# Refining a minibinder against a Bacteroidota glyoxalase

The target is a glyoxalase from Bacteroidota, possibly a single domain of it: MIKGLFETHIEVSNMEEAIAFYSNILNLELAHIDHPRRIAFLWLTPAKKAMLGLWEKPSPIQKRHFAFQCDLEFIRDSAVSWLEKNDLKPYNFLNNGSAEPMVFAWMPAIAIYFDDPDGNSLEFISMLEGQGLPELGVINYVDWLKITETIQKPT

The starting design is a 65-residue minibinder: SRAKVRALIEELRAILSEPKPDLLEAAYVHNLGMREAGEGNPEGRAELAELWKVIMQKVDEKAAQ

Backbone model:
Amino acid sequence: MIKGLFETHIEVSNMEEAIAFYSNILNLELAHIDHPRRIAFLWLTPAKKAMLGLWEKPSPIQKRHFAFQCDLEFIRDSAVSWLEKNDLKPYNFLNNGSAEPMVFAWMPAIAIYFDDPDGNSLEFISMLEGQGLPELGVINYVDWLKITETIQKPT
Amino acid sequence: SRAKVRALIEELRAILSEPKPDLLEAAYVHNLGMREAGEGNPEGRAELAELWKVIMQKVDEKAAQ
């Protein structure tokens, strides 16, 4: 039966520039280029477990969204500054003028967004420990910790 | 509708006025109010944002005890 999502793809306007973005900036491993079809395939970590396809199309491309699974510590502590250091614009799901990562309390998971050069919406996401609390909606991480440590303590 | 947002705000204030308010219920009603207000009711959203601060103040008070 289905064990997970193995591959997704996005459209890019220039395959060579997109390969540079996804492999050099995002540090994904280039697996294969299908030159006649203008498709680049990159491994997601760990290699041979999941794959991203970059399909070259004339502008304007059809924008899509997907998320990279990341460590909590990276998203919590580093992702915003890392994105800014690489000249990327971090934003959160609420689009509230802050770059602060937000928690989808129902999962629960912490996430932050940014766009690739063509405007595809990318996301860093990590599952959080504990029970989901759909009542909380989407909240910042500090409020999530305070609520879960106070109201939903694991004991 | 603005009337529905006002009703949800009043419900939220009622929950928060209890001696031991149900803070998860308060958060749920707050989120319903925010969804109902949407982008078209900035006054309602601002009032709900202030009430979120009250919710978090009560969480802090509970943590201190």

Every structure here is a prediction, and every statement about binding is inferred from those structures rather than measured.

## Trial 1: D60->I

The starting design is the first template, the best design so far against which a trial is compared. Its D60, on helix 3, forms a salt bridge with target K146. With D60->I, the design ranks lower and has no reliable pose. Isoleucine cannot pair with a lysine's charge, which probably explains the loss.

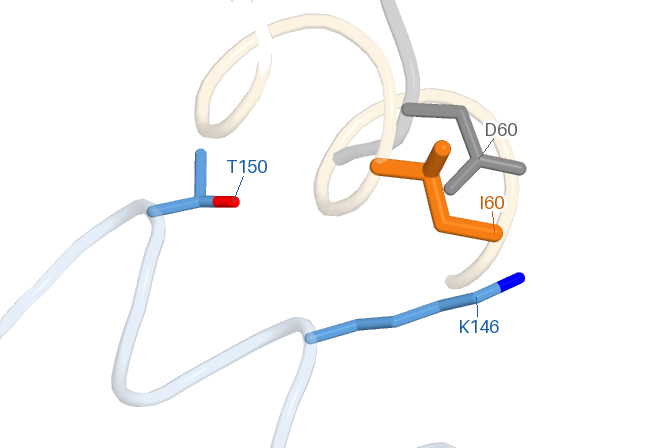
D60->I on the template's pose near target K146 and T150, with the old side chain gray, the new one orange and target residues blue. Here and below, any dashes link polar atoms that lie close in one sampled model; a bond that most other predictions lack is treated as absent in the text.

## Trial 2: M56->D, A63->Y

On helix 3, M56 packs against target D143, K146 and I147, while A63 only grazes T150. Together, M56->D and A63->Y are predicted to destabilize the complex, and the binder cannot be placed with confidence. An aspartate beside the target's acidic D143 and nonpolar I147 is a plausible cause, though the tyrosine may contribute.

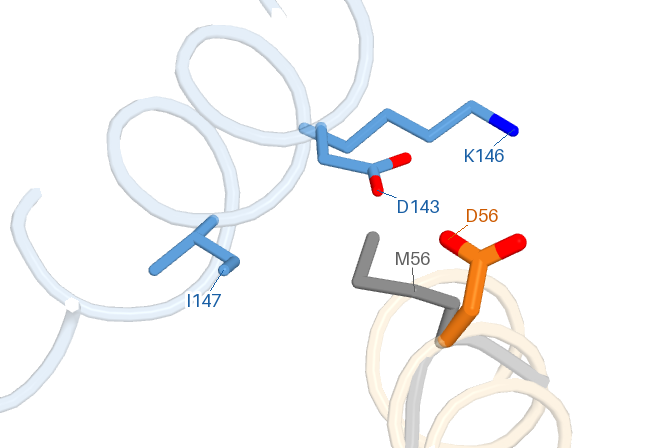
M56->D on the template's pose, near target D143, K146 and I147.

## Trial 3: H30->Y

H30, on helix 2, has no lasting contact with the target. The predicted effect of H30->Y is positive, and this design becomes the template. The tyrosine makes no steady contact here either, so the interface offers no explanation.

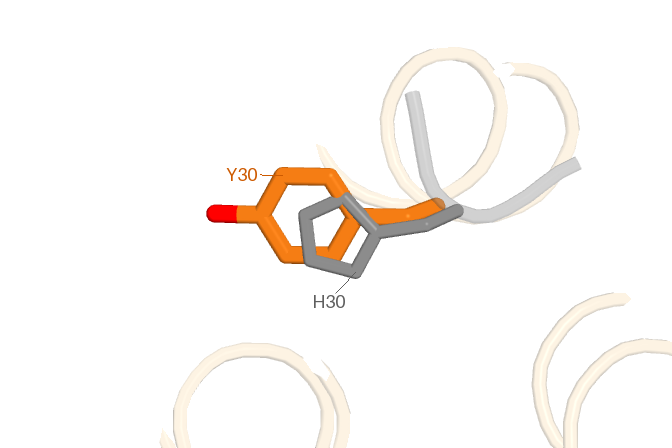
H30->Y, with no target residue close enough to draw.

## Trial 4: L23->F, L24->F, V59->M, K62->M

On helix 2, L23 and L24 lie against target I151, and L24 also reaches L136. On helix 3, V59 touches target K146, I147 and T150, and K62 touches T150. With all four swapped, the design ranks far lower and its placement is uncertain. The larger side chains at 23, 24 and 59 may crowd the interface, but no swap can be singled out.

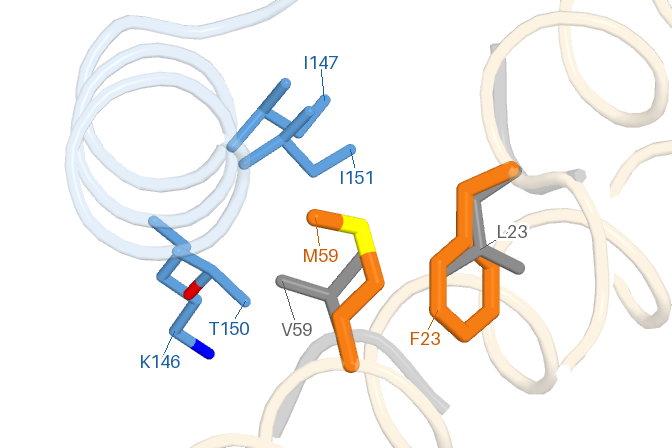
V59->M and L23->F near target K146, I147, T150 and I151.

## Trial 5: L24->K, N31->L

L24 rests on target L136 and I151, and N31, further along helix 2, hydrogen-bonds to the backbone of target E135 and L136. The predicted effect of the two swaps is strongly negative, with no dependable pose. Leucine's side chain cannot make those hydrogen bonds, and lysine brings charge to a nonpolar contact. Either could matter in this template.

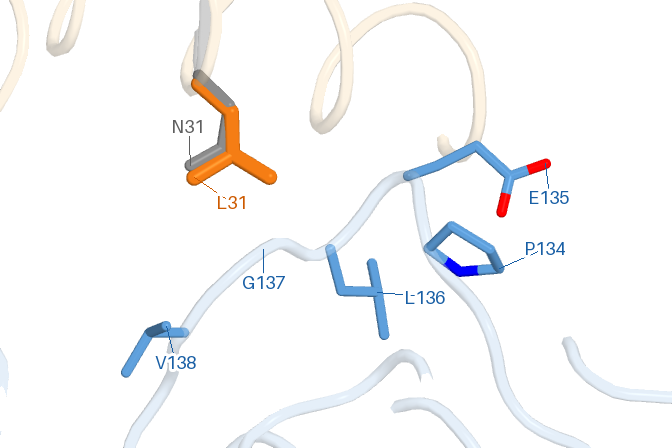
N31->L on the template's pose, beside target P134 through V138.

## Trial 6: M56->L

M56 spans target D143, K146 and I147. Changing it to leucine is predicted to destabilize the complex. L56 keeps D143 and I147 but loses K146, while binder L24 picks up target L133 and binder D60 packs against K146. The shorter, branched side chain may fit this arrangement less well than flexible methionine.

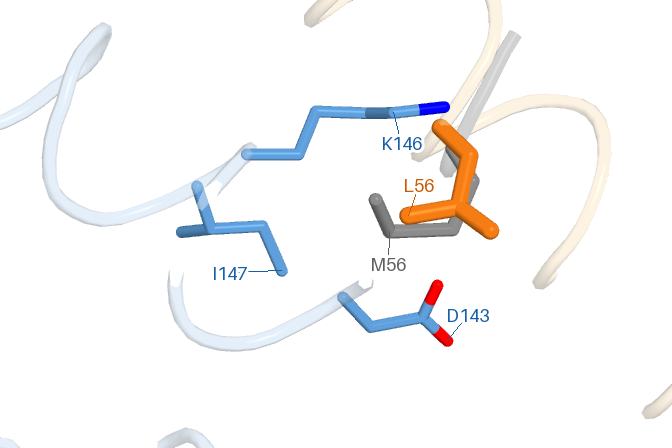
M56->L with target D143, K146 and I147.

## Trial 7: L24->K, A27->I, N31->L, V59->I

On helix 2, L24 touches target L136 and I151, A27 touches L136, and N31 hydrogen-bonds to the backbone of E135 and L136. On helix 3, V59 meets target K146, I147 and T150. The four swaps together are predicted to stabilize the complex greatly, and all pass into the new template.

The binder shifts on the target. K24 packs against I151 and hydrogen-bonds to its backbone, I27 covers I147, T150 and I151, L31 lies on E135 and L136, and I59 touches K146 and T150. Binder Y28 moves from target E135 to I151, and M34 reaches E135. Binder W52 gains target L136 but loses I139 and its hydrogen bond to D143.

L24->K and N31->L ranked far lower in trial 5, so adding the two isoleucines makes the difference. Their extra nonpolar bulk probably supports a pose that suits K24 and L31, although their separate shares are unresolved here.

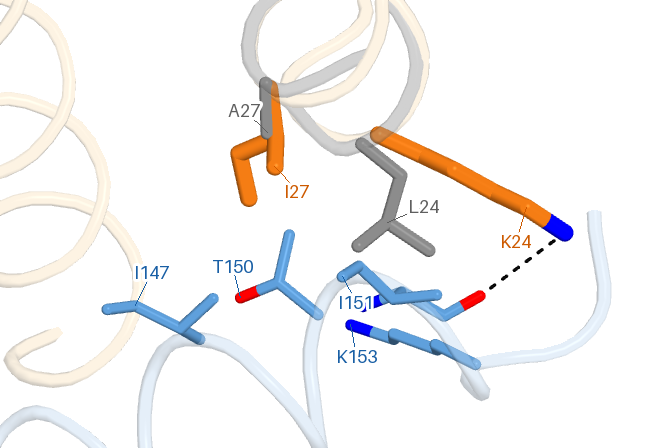
L24->K and A27->I near target I147, T150, I151 and K153, with the old binder laid onto the new pose.

## Trial 8: K24->L, I27->L, W52->K, K62->L

K24 hydrogen-bonds to the backbone of target I151, I27 covers I147, T150 and I151, and W52 touches L136 and I147. K62 sits near the like-charged target K153. Swapping all four gives a design that ranks much lower and lacks a trustworthy pose. Any relief from charge repulsion may be outweighed by the lost hydrogen bond, the altered shape at 27 or the lysine facing nonpolar residues.

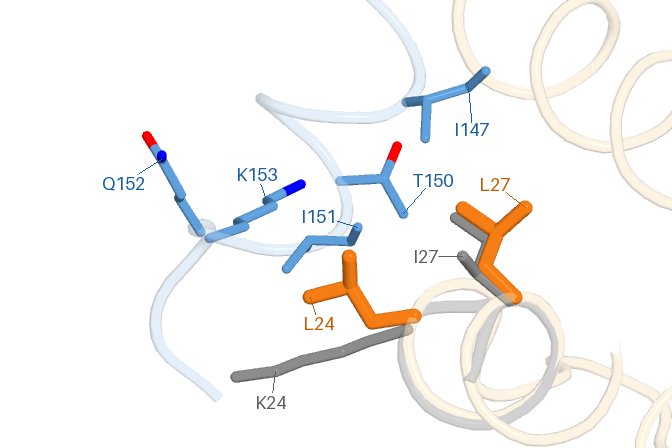
K24->L and I27->L on the template's pose, near target I147, T150, I151, Q152 and K153.

## Trial 9: I59->V

I59 packs against target K146 and T150. Returning it to valine has a negative predicted effect. V59 retains only K146, and binder D60 now lies near the like-charged target D143. Isoleucine's extra carbon appears to help seat helix 3, which suggests it contributed in trial 7.

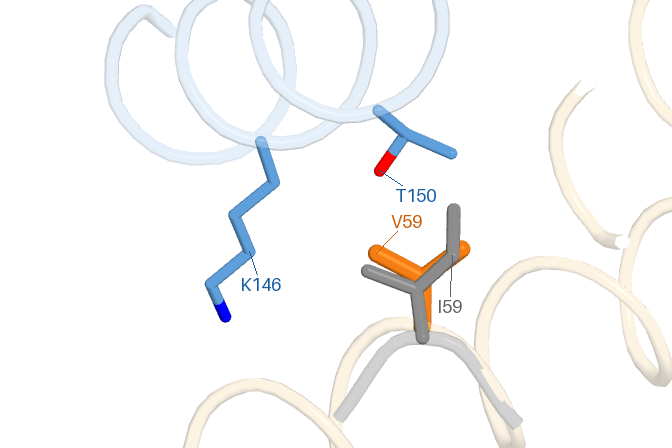
I59->V with target K146 and T150.

## Trial 10: W52->L

W52, on helix 3, lies against target L136 and I147. The W52->L design ranks higher and takes over as the template. L52 merely brushes I147, so added contact cannot explain the gain. The bulky ring may have been an awkward fit once the pose shifted.

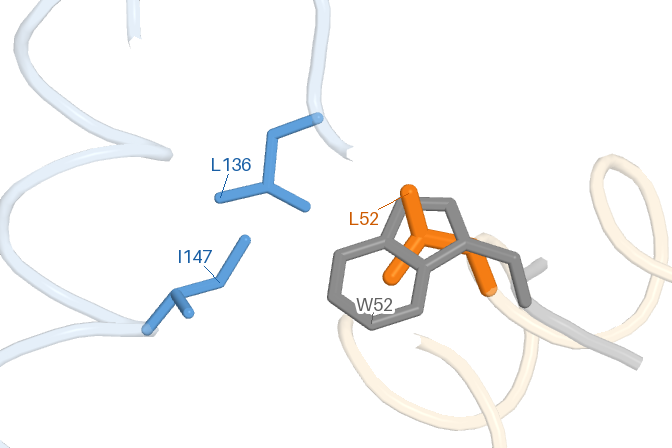
W52->L with target L136 and I147.

## Trial 11: Y30->N

In the current template, Y30 packs against target L136. Y30->N is predicted to destabilize the complex. N30 makes no steady target contact, probably because it is too short and polar to cover the leucine as the aromatic ring does.

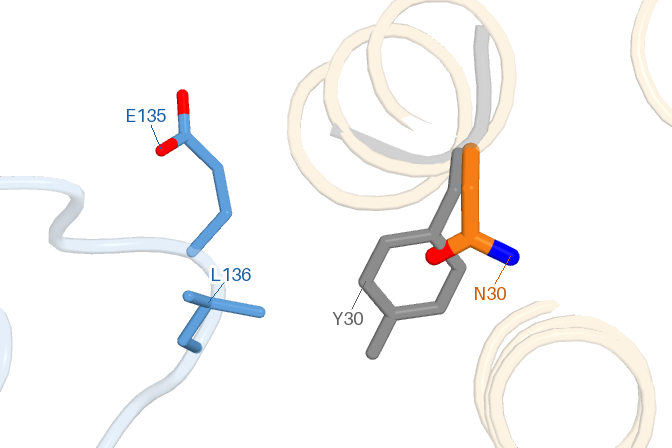
Y30->N near target E135 and L136.

## Trial 12: R35->F

R35, on helix 2, packs against target E135 and forms a salt bridge with it. With phenylalanine there, the predicted effect is strongly negative and no pose is reliable. The ring offers bulk but no positive charge, so it is likely a poor partner for glutamate.

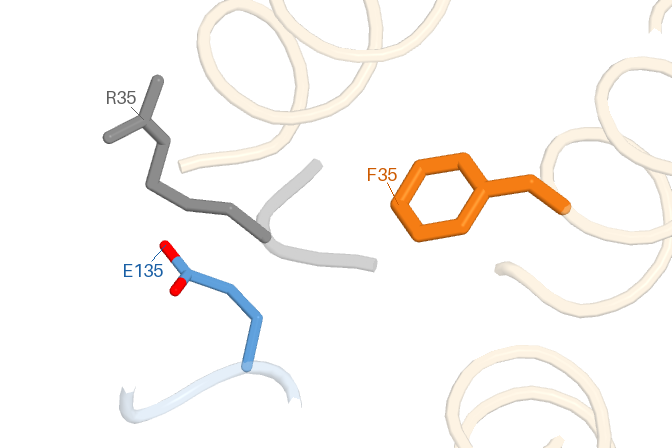
R35->F on the template's pose, beside target E135.

## Trial 13: K24->F

K24 both packs against target I151 and hydrogen-bonds to its backbone. The K24->F design ranks far lower. F24 still touches I151, but the hydrogen bond is gone and binder Y28 loses its own contact with I151. Nonpolar packing alone seems insufficient: lysine supplies both a hydrocarbon stem and a hydrogen-bond donor at its tip.

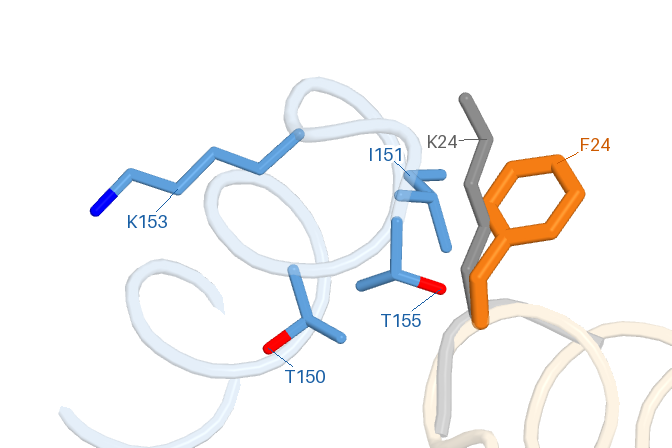
K24->F with target T150, I151, K153 and T155.

## Trial 14: D22->G

D22 sits in the loop before helix 2 and has no steady target contact. D22->G is predicted to destabilize the complex severely, leaving the pose uncertain. Contacts do not account for this. Aspartate often caps the start of a helix, and a flexible glycine might loosen the segment that carries K24 and I27.

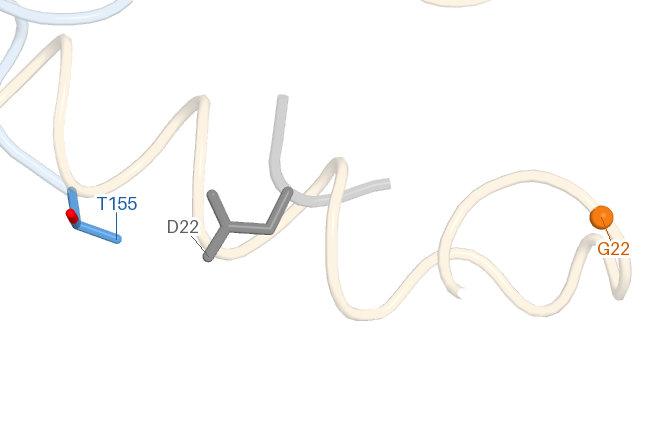
D22->G on the template's pose, near target T155.

## Trial 15: K4->E, M56->L

K4, on helix 1, makes no steady contact with the target, while M56 packs against target D143, K146 and I147. The pair of swaps has a positive predicted effect, and both are carried into the template.

E4 also stays clear of the target. L56 keeps all three contacts, and binder D60 gains packing against K146. In trial 6, leucine lost K146 and ranked lower, so the shifted pose may suit it better. K4->E could also act through the binder's charge or helix stability, and neither swap can be credited alone.

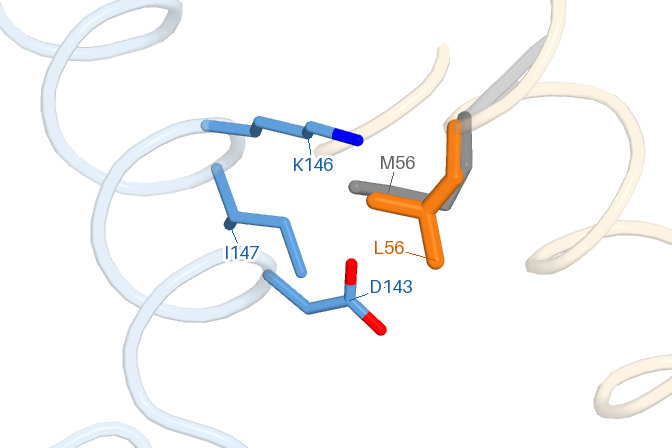
M56->L beside target D143, K146 and I147.

## Trial 16: K24->R, L31->P, L56->N, I59->V

K24 now hydrogen-bonds to the backbone of target I151 and K153. L31 rests on target E135 and L136, L56 on D143, K146 and I147, and I59 on K146. These four swaps send the design much lower in rank, with no confident placement. Proline probably disrupts helix 2, asparagine gives up nonpolar packing, and valine at 59 has already ranked lower. Arginine's own effect cannot be read from this mixture.

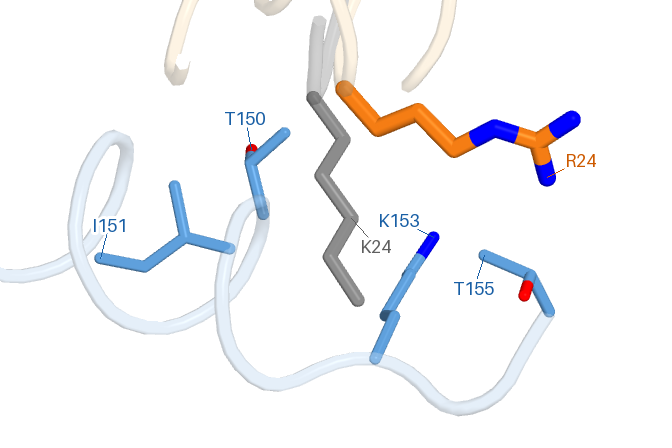
K24->R on the template's pose, near target T150, I151, K153 and T155.

## Trial 17: Y30->N

Y30 still lies against target L136 in the template that carries E4 and L56. Here the predicted effect of Y30->N is strongly negative, and the pose becomes unreliable. The direction matches trial 11, supporting the inference that the ring's contact with L136 matters.

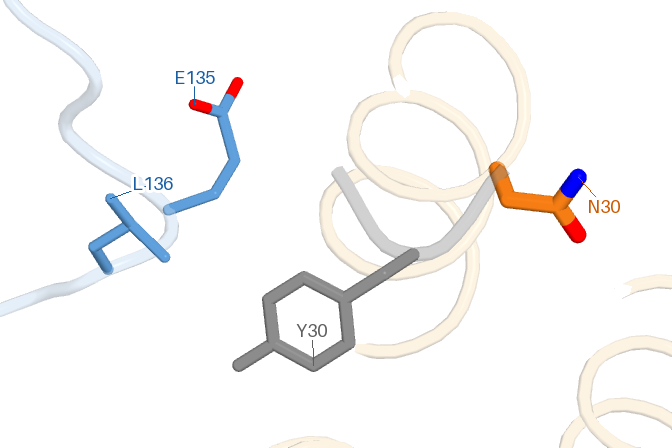
Y30->N on the template's pose, near target E135 and L136.

## Trial 18: L23->G

L23, near the start of helix 2, only skims target T150. With glycine in its place, the design ranks lower. G23 keeps that faint contact and binder I59 regains T150, so the interface does not explain the drop. Glycine's poor helix-forming tendency may be responsible.

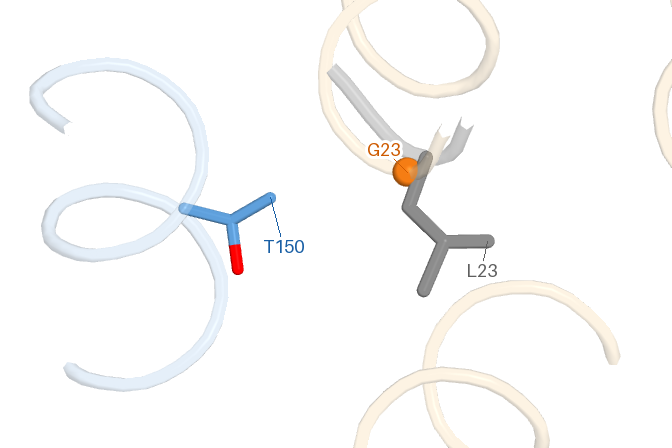
L23->G near target T150.

## Trial 19: L23->Y

The template's L23 has just its marginal contact with target T150. L23->Y is predicted to destabilize the complex. Y23 touches T150 no more closely, and binder I59 loses target K146. Since both a smaller and a larger residue rank lower, leucine may be the right size to help position the binder's helices.

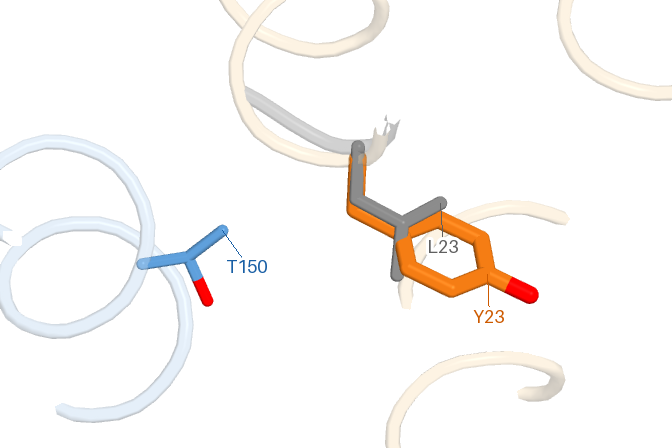
L23->Y near target T150.

## The final design and what the target favors

The best design overall comes from trial 15: SRAEVRALIEELRAILSEPKPDLKEAIYVYLLGMREAGEGNPEGRAELAELLKVILQKIDEKAAQ

It carries K4->E, L24->K, A27->I, H30->Y, N31->L, W52->L, M56->L and V59->I. It ranks far higher than the start, and its interface is predicted with confidence.

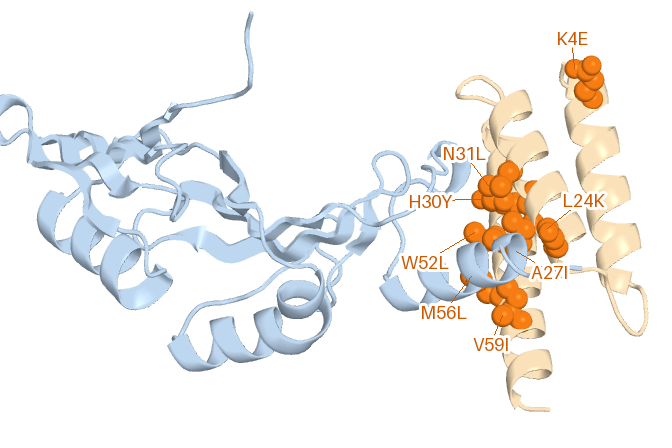
The final complex, with the target pale blue, the binder pale orange and side chains that differ from the start as orange spheres.

The predictions favor a largely nonpolar face on binder helices 2 and 3. On helix 2, I27 covers target I147, T150 and I151, Y28 adds to I151, an aromatic Y30 meets L136, and L31 and M34 lie against E135, with L31 also on L136. On helix 3, L56 spans target D143, K146 and I147, isoleucine is preferred to valine at 59, and leucine to tryptophan at 52. Several of these residues arrived in groups, so their support is for the combination.

Around this face, the predictions favor specific polar partners: K24 to hydrogen-bond with the backbone of target I151 and K153, a positive R35 beside target E135, and a negative D60 to pair with target K146. Binder K62 remains near the like-charged target K153, but it is never swapped alone.

The models disfavor nonpolar replacements at 24, 35 and 60 in the templates where each is tested alone, asparagine at 30, glycine at 22 or 23, and tyrosine at 23. Proline at 31 and short polar residues at 56 also look unfavorable, though they appear only alongside other swaps.